The target is alkyl hydroperoxide reductase E from Cyanobacteriota.

Target sequence: MAIEVGRPAPDFTLDGSQGPVTLSQYRGKNNVLLAFYPGDFTPVCTKELTCFVEDWSKFQGKDTVILGISSGSVDSKSKFAQSLGAQFPLLSDGEKRVAGLYDVSGFLGVARAYFIVDKQGVLRYKHVEALPFFKREDEELLGVLAEL

Starting minibinder sequence: SLEELRKELEDERDVLRMAIEGYNDFAPYVKPAKKIIKKLEKKAKKKKLSKKERKKARREAREKKRNLIEFLIESSRSRKRLAKKQAELDKALN

Backbone model:
Amino acid sequence: MAIEVGRPAPDFTLDGSQGPVTLSQYRGKNNVLLAFYPGDFTPVCTKELTCFVEDWSKFQGKDTVILGISSGSVDSKSKFAQSLGAQFPLLSDGEKRVAGLYDVSGFLGVARAYFIVDKQGVLRYKHVEALPFFKREDEELLGVLAEL
Amino acid sequence: SLEELRKELEDERDVLRMAIEGYNDFAPYVKPAKKIIKKLEKKAKKKKLSKKERKKARREAREKKRNLIEFLIESSRSRKRLAKKQAELDKALN
Repeated sequence: MAIEVGRPAPDFTLDGSQGPVTLSQYRGKNNVLLAFYPGDFTPVCTKELTCFVEDWSKFQGKDTVILGISSGSVDSKSKFAQSLGAQFPLLSDGEKRVAGLYDVSGFLGVARAYFIVDKQGVLRYKHVEALPFFKREDEELLGVLAEL
Repeated sequence: SLEELRKELEDERDVLRMAIEGYNDFAPYVKPAKKIIKKLEKKAKKKKLSKKERKKARREAREKKRNLIEFLIESSRSRKRLAKKQAELDKALN
């Protein structure tokens, strides 16, 4: 019920740029970085996800997949992923159901937020930004992943 | 081909327009962001706080300021690129 470090991450299925994704499909295989972002093509979101693209090999080196999540259509996710050259899925949470499961909110409806789920499906990191300009650097996220 | 060039220009223009729309959506939050940064800068100088607490506030202020500056720079760059790309598209049509 509560979204807390040390508890199971809520499961979900969302459609996106690479087709449907269910969080639990990664159990036993990968850590998962869930990156909630306010909207496709906005400057901060573009910069954030471009950094993930540039550091993709480092995330893969830690057995980690990235799931970008925002409202907006599957078509928007496909176009945004193509624009970025993203190797990871961008997922459409049009009804904000998954944002509700993760208790993320913000000035634009969905806050920028980061969750790291380990290979056992347990939440190991949670951070929610207070304003849409603020973001985490990949170094901080990779540092968390290095200790899993 | 001319069709391929036109599509490439239109696609880039559309991406730039969406970025500018994002700037407009975020613009009302610039002042609140500056206030948060200023509060952190003041916290970093409060002598009654521990050295660890002051260092943390200083690091947070620096990071948040960098994020805000990056946003303003990228928004300005996107507007300049859009203007250039639209002029290129107009020239190609004439």

All structures and effects on binding described here are computed by a prediction model, not measured in a laboratory.

## Design 1: Y29D/N67E

The Y29D/N67E form of the binder is predicted to grip the target less tightly than the starting design, which remains the baseline. The binder's Tyr29 lies against the target's Phe107, Leu131, Pro132 and Phe133, while its Asn67 grazes target residues including Glu137. The variant has no reliable docked position. Negative charge plausibly suits neither a greasy patch nor the neighborhood of a glutamate.

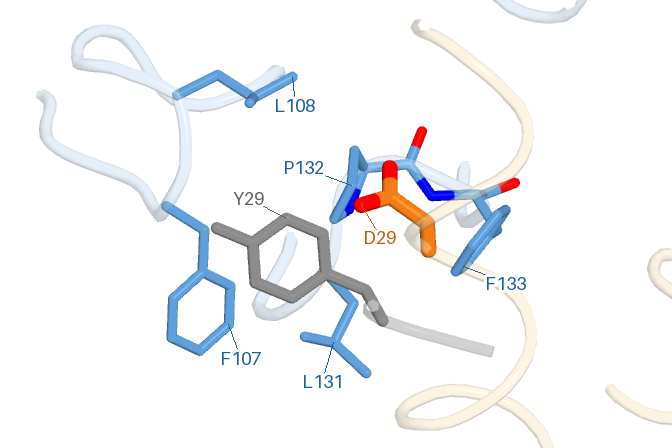
Y29D, overlaid on the earlier pose, near Phe107, Leu108 and Leu131 to Phe133, with the old side chain gray, the new one orange and target residues blue. Throughout, dashed lines are the polar contacts of just the one model drawn; the discussion ignores those that don't recur across predictions.

## Design 2: A33W/N67Y

With A33W/N67Y, predicted binding weakens, and the baseline stays. Ala33, in the binder's first helix, sits against the target's Phe133 and Phe134, which Asn67 brushes from the second helix. Two large rings may crowd this space, but the model cannot place the variant confidently.

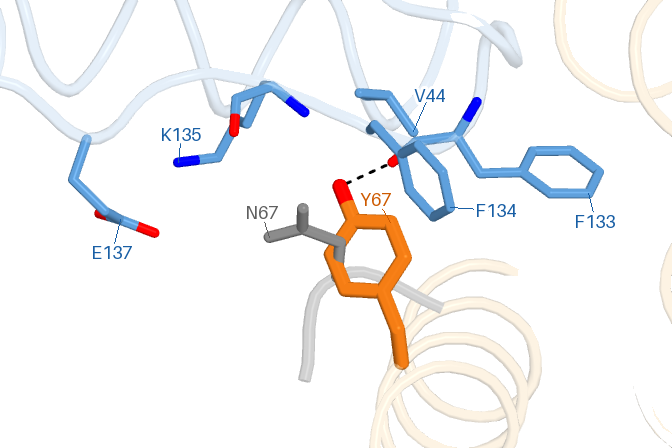
N67Y beside the target's Val44, Phe133, Phe134, Lys135 and Glu137.

## Design 3: Y29H/A33V/I36S/E70K

The predicted effect of Y29H/A33V/I36S/E70K is weaker binding, so these mutations are dropped. In the baseline, binder residues 29, 33 and 36 cover the target's hydrophobic stretch from Leu131 to Phe134; Glu70 has no lasting contact. No dependable pose emerges. Making this face more polar could be costly, though no single mutation can be blamed.

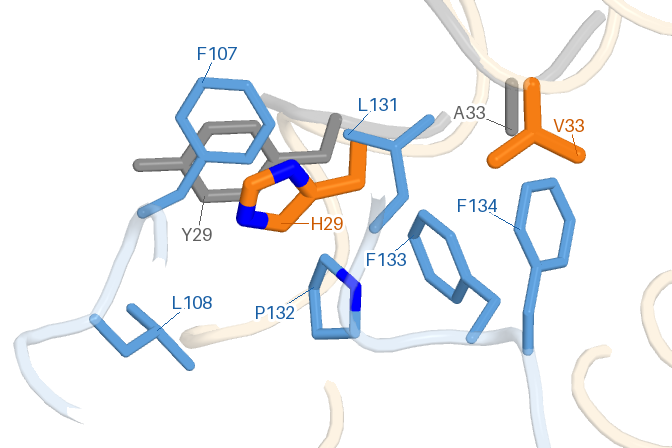
Y29H and A33V, overlaid on the earlier pose, near the target's Phe107, Leu108 and Leu131 to Phe134.

## Design 4: A33L/L68T

Versus the baseline, the A33L/L68T variant is expected to be the weaker binder and is set aside. The binder's Ala33 and Leu68 both touch the target's Phe133, from different helices. Enlarging one while making the other smaller and more polar may spoil the fit around that ring, although the variant's placement is uncertain.

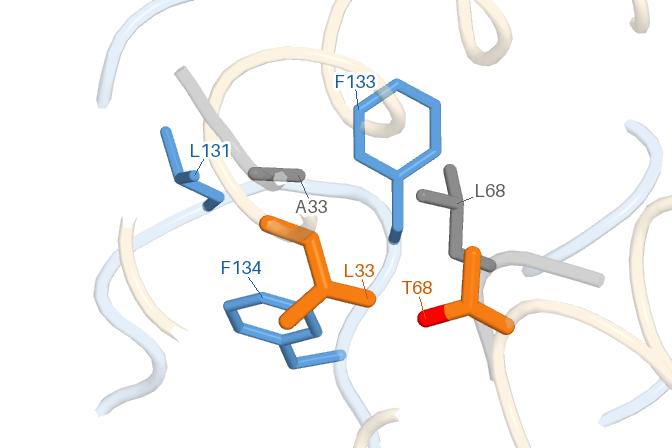
A33L and L68T, overlaid on the earlier pose, with the target's Leu131, Phe133 and Phe134.

## Design 5: I36L/E63R

The I36L/E63R form is predicted to hold the target more tightly and becomes the baseline. Binder Glu63 sits near the target's like-charged Glu137. Its replacement, Arg63, forms a salt bridge with target Glu140 and rests against Arg136 despite their shared charge. Binder Glu60 also gains a salt bridge to Arg136. Leu36 keeps the target's Phe134 but loses Leu131. Better charge pairing is a plausible explanation, though neither mutation is tested alone.

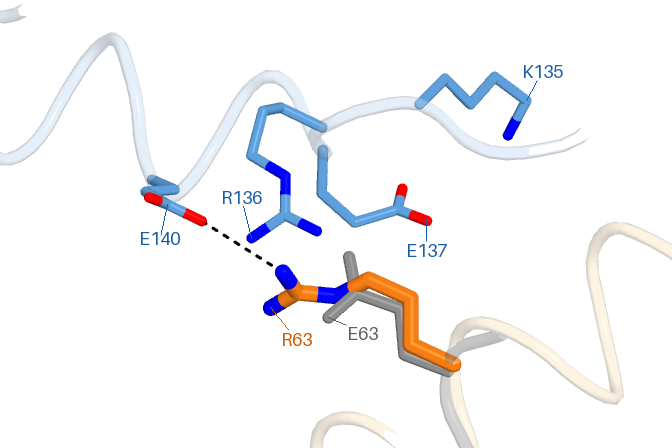
E63R among the target's Lys135, Arg136, Glu137 and Glu140.

## Design 6: Y29D/F71Y

With Y29D/F71Y, modelled binding weakens, and neither mutation is kept. Aspartate again replaces the binder's Tyr29 on a hydrophobic surface, while Phe71, which contacts the target's Val44 and Phe133, gains a hydroxyl. The complex cannot be modelled confidently. Either polar group might be costly to bury.

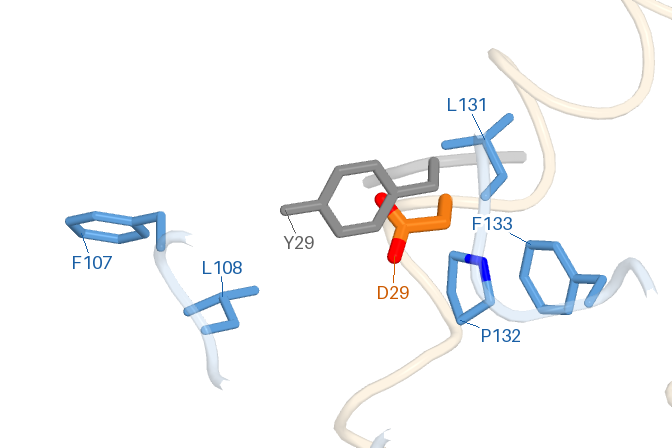
Y29D near the target's Phe107, Leu108, Leu131, Pro132 and Phe133.

## Design 7: L36Q

The expected effect of L36Q is that binding gets weaker, so leucine stays. The binder's Leu36 packs against the target's Phe134, whereas glutamine only skims Leu131 and Phe134. This lone mutation suggests that a hydrocarbon side chain suits the site better than a polar amide.

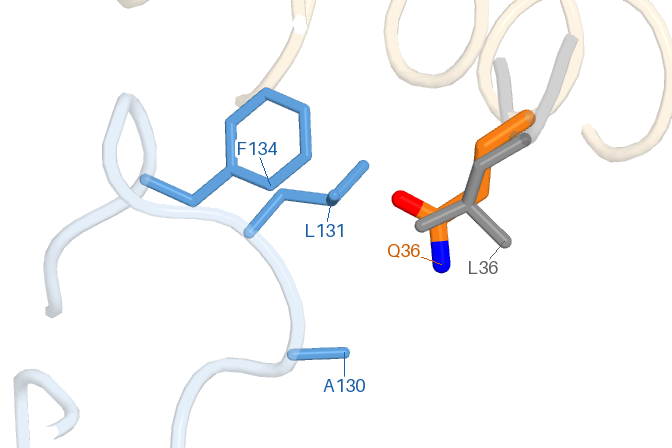
L36Q beside the target's Ala130, Leu131 and Phe134.

## Design 8: K64R/S75Q

Against the baseline, K64R/S75Q is predicted to be the stronger binder, and both mutations carry forward. Like the lysine before it, binder Arg64 lies on the target's Phe134, near the positive Arg136. Position 75 makes no steady contact in either form. Elsewhere, binder Leu36 picks up target Leu131, while binder Glu60 approaches the like-charged Glu129. Arginine's flat end may suit an aromatic ring, but the contacts do not clearly explain the gain.

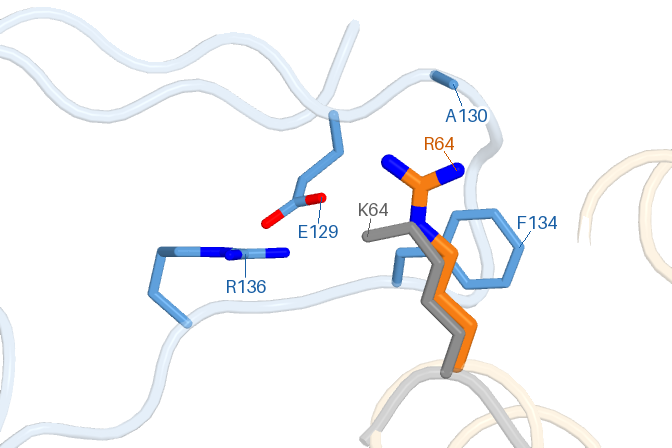
K64R with the target's Glu129, Ala130, Phe134 and Arg136.

## Design 9: Y29I/N67S

The Y29I/N67S form is predicted to grip the target far less tightly and is discarded. In the current baseline, binder Asn67 touches the target's Phe134 and hydrogen-bonds to the backbone of Lys135, while Tyr29 spans the hydrophobic patch. The variant finds no trustworthy pose. Serine may be too short for that hydrogen bond, or isoleucine's branch near the backbone may fit poorly.

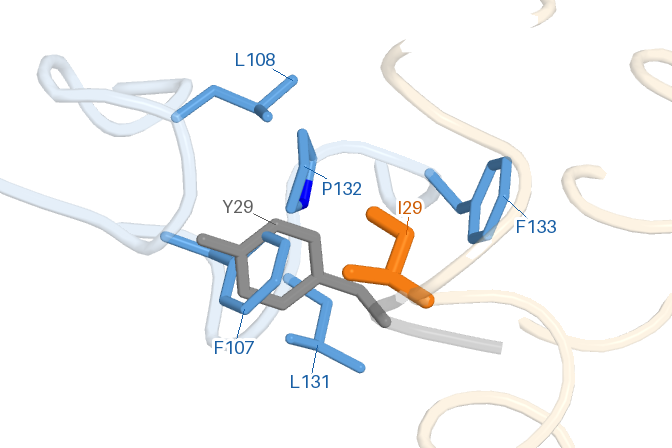
Y29I near the target's Phe107, Leu108, Leu131, Pro132 and Phe133.

## Design 10: Y29W/E74V

With Y29W/E74V, computed binding weakens, leaving the baseline unchanged. Binder Trp29 retains the target's Phe107, Leu131 and Phe133 but loses tyrosine's contacts with Leu108 and Pro132. Position 74 only grazes target Pro43 with either side chain. The larger ring may seat less well, though valine could also contribute.

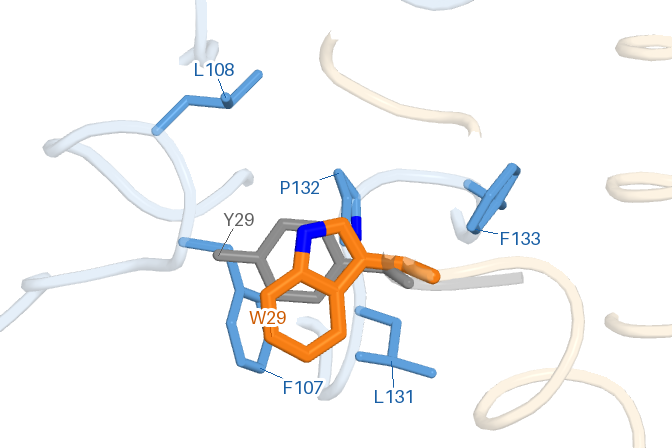
Y29W with the target's Phe107, Leu108, Leu131, Pro132 and Phe133.

## Design 11: Y29H/R66L

The predicted effect of Y29H/R66L is weaker binding, and the pair is dropped. Binder His29, like tryptophan, keeps the target's Phe107, Leu131 and Phe133 but misses Leu108 and Pro132. Replacing binder Arg66 with leucine removes a salt bridge to target Glu137 and adds no stable contact. Either loss could matter.

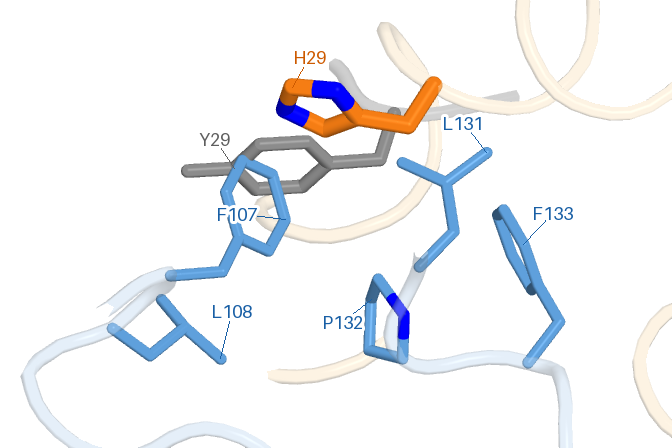
Y29H beside the target's Phe107, Leu108, Leu131, Pro132 and Phe133.

## Design 12: Y29L

Versus the baseline, Y29L is predicted to be the stronger binder and takes its place. Binder Leu29 touches the target's Phe107, Pro132 and Phe133, giving up Leu108 and Leu131. Here the mutation stands alone, so this position needs neither an aromatic ring nor the widest reach. Leucine keeps the Pro132 contact that tryptophan and histidine lose, and it branches farther from the backbone than isoleucine. Shape may therefore matter alongside hydrophobicity.

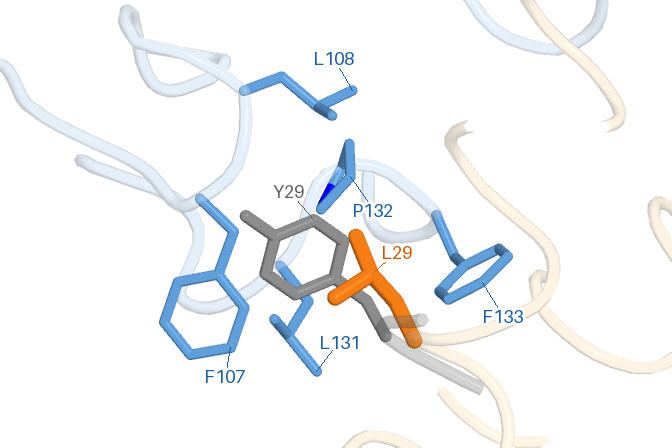
Y29L against the target's Phe107, Leu108, Leu131, Pro132 and Phe133.

## Design 13: D25Q/R58E/E60K/R63E

The D25Q/R58E/E60K/R63E form is predicted to bind far less tightly, and the baseline stands. Reversing the binder's charges at 60 and 63 removes their salt bridges to the target's Arg136 and Glu140, respectively. Binder position 25 still touches target Leu108, and 58 stays clear of the interface. Elsewhere, binder Phe26 gains target Pro38, while binder Asp11 stops packing against Lys79. The broken salt bridges are plausible culprits, but their effect is not isolated.

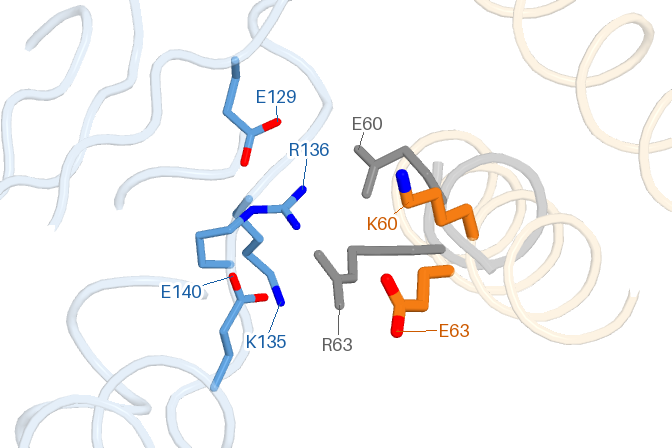
R63E and E60K near the target's Glu129, Lys135, Arg136 and Glu140.

## Design 14: F26E

With F26E, binding is expected to weaken, so phenylalanine stays. Binder Phe26 reaches the target's Val44, Leu108, Pro132 and Phe133; glutamate keeps only the last two. Binder Val30 also loses Phe133, and binder Asp11 loses its salt bridge to target Lys79. The ring appears to fill a hydrophobic site and help seat the whole first helix.

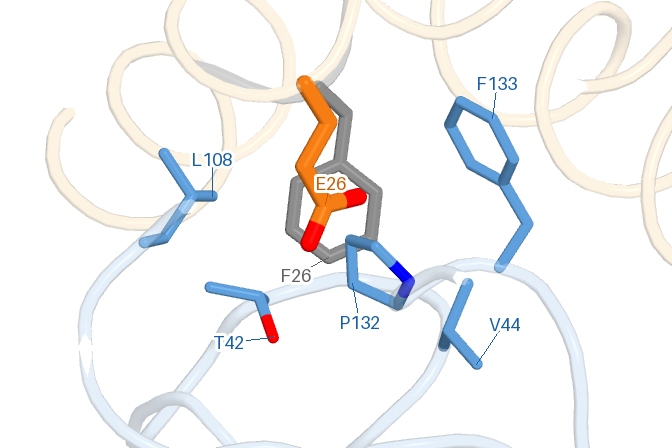
F26E among the target's Thr42, Val44, Leu108, Pro132 and Phe133.

## Design 15: A19R/N24D/S78V/A92K

The predicted effect of A19R/N24D/S78V/A92K is stronger binding, and all four mutations are kept. Binder Ala19 hardly reaches the target's Phe41, whereas the longer Arg19 lies against it. Binder positions 24, 78 and 92 make no lasting target contact before or after. Covering Phe41 may help, but indirect effects of the other mutations cannot be excluded.

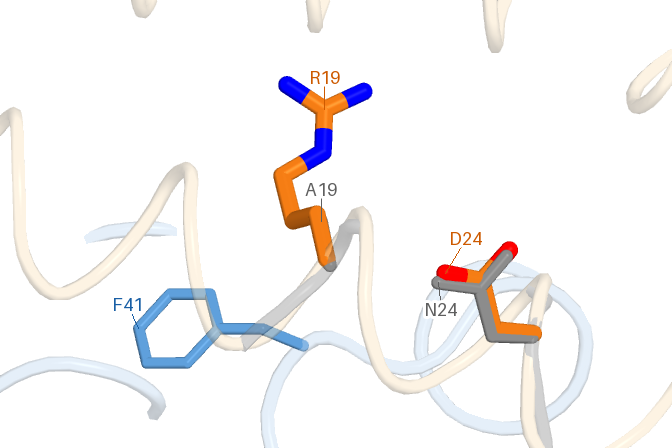
A19R and N24D, shown with the target's Phe41.

## The final design and what the target favors

The best design carries A19R/N24D/Y29L/I36L/E63R/K64R/S75Q/S78V/A92K. It is predicted to bind far better than the starting design, with a confidently modelled interface.

Final sequence: SLEELRKELEDERDVLRMRIEGYDDFAPLVKPAKKLIKKLEKKAKKKKLSKKERKKARREARRRKRNLIEFLIEQSRVRKRLAKKQAELDKKLN

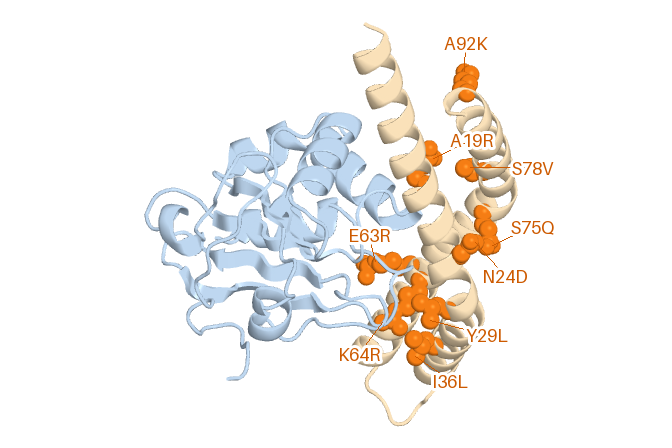
The final complex, with the target pale blue, the binder pale orange and side chains that differ from the start as orange spheres.

The predictions favor hydrophobic cover for the target's loop from Leu131 to Phe134, supplied by the binder's Phe26, Leu29, Val30, Ala33, Leu36, Leu68 and Phe71. Single mutations give the clearest support: phenylalanine over glutamate at 26, leucine over tyrosine at 29, and leucine over glutamine at 36. The binder's Val15, Met18 and Arg19 cover another aromatic residue, the target's Phe41.

Around this core, the predictions favor complementary charges. Binder Arg63 pairs with target Glu137 and Glu140, and binder Arg66 with Glu137. The binder's acidic Glu60, Glu70 and Asp11 meet the target's Arg136, Lys47 and Lys79, respectively. Binder Arg64 and Asn67 rest on Phe134, with the asparagine also hydrogen-bonding to the target backbone.

The predictions argue against charged or polar replacements at binder positions 26, 29 and 36. Enlarging Ala33, replacing Asn67 and reversing the charges at 60 and 63 also look best avoided, although that evidence comes only from combined mutations.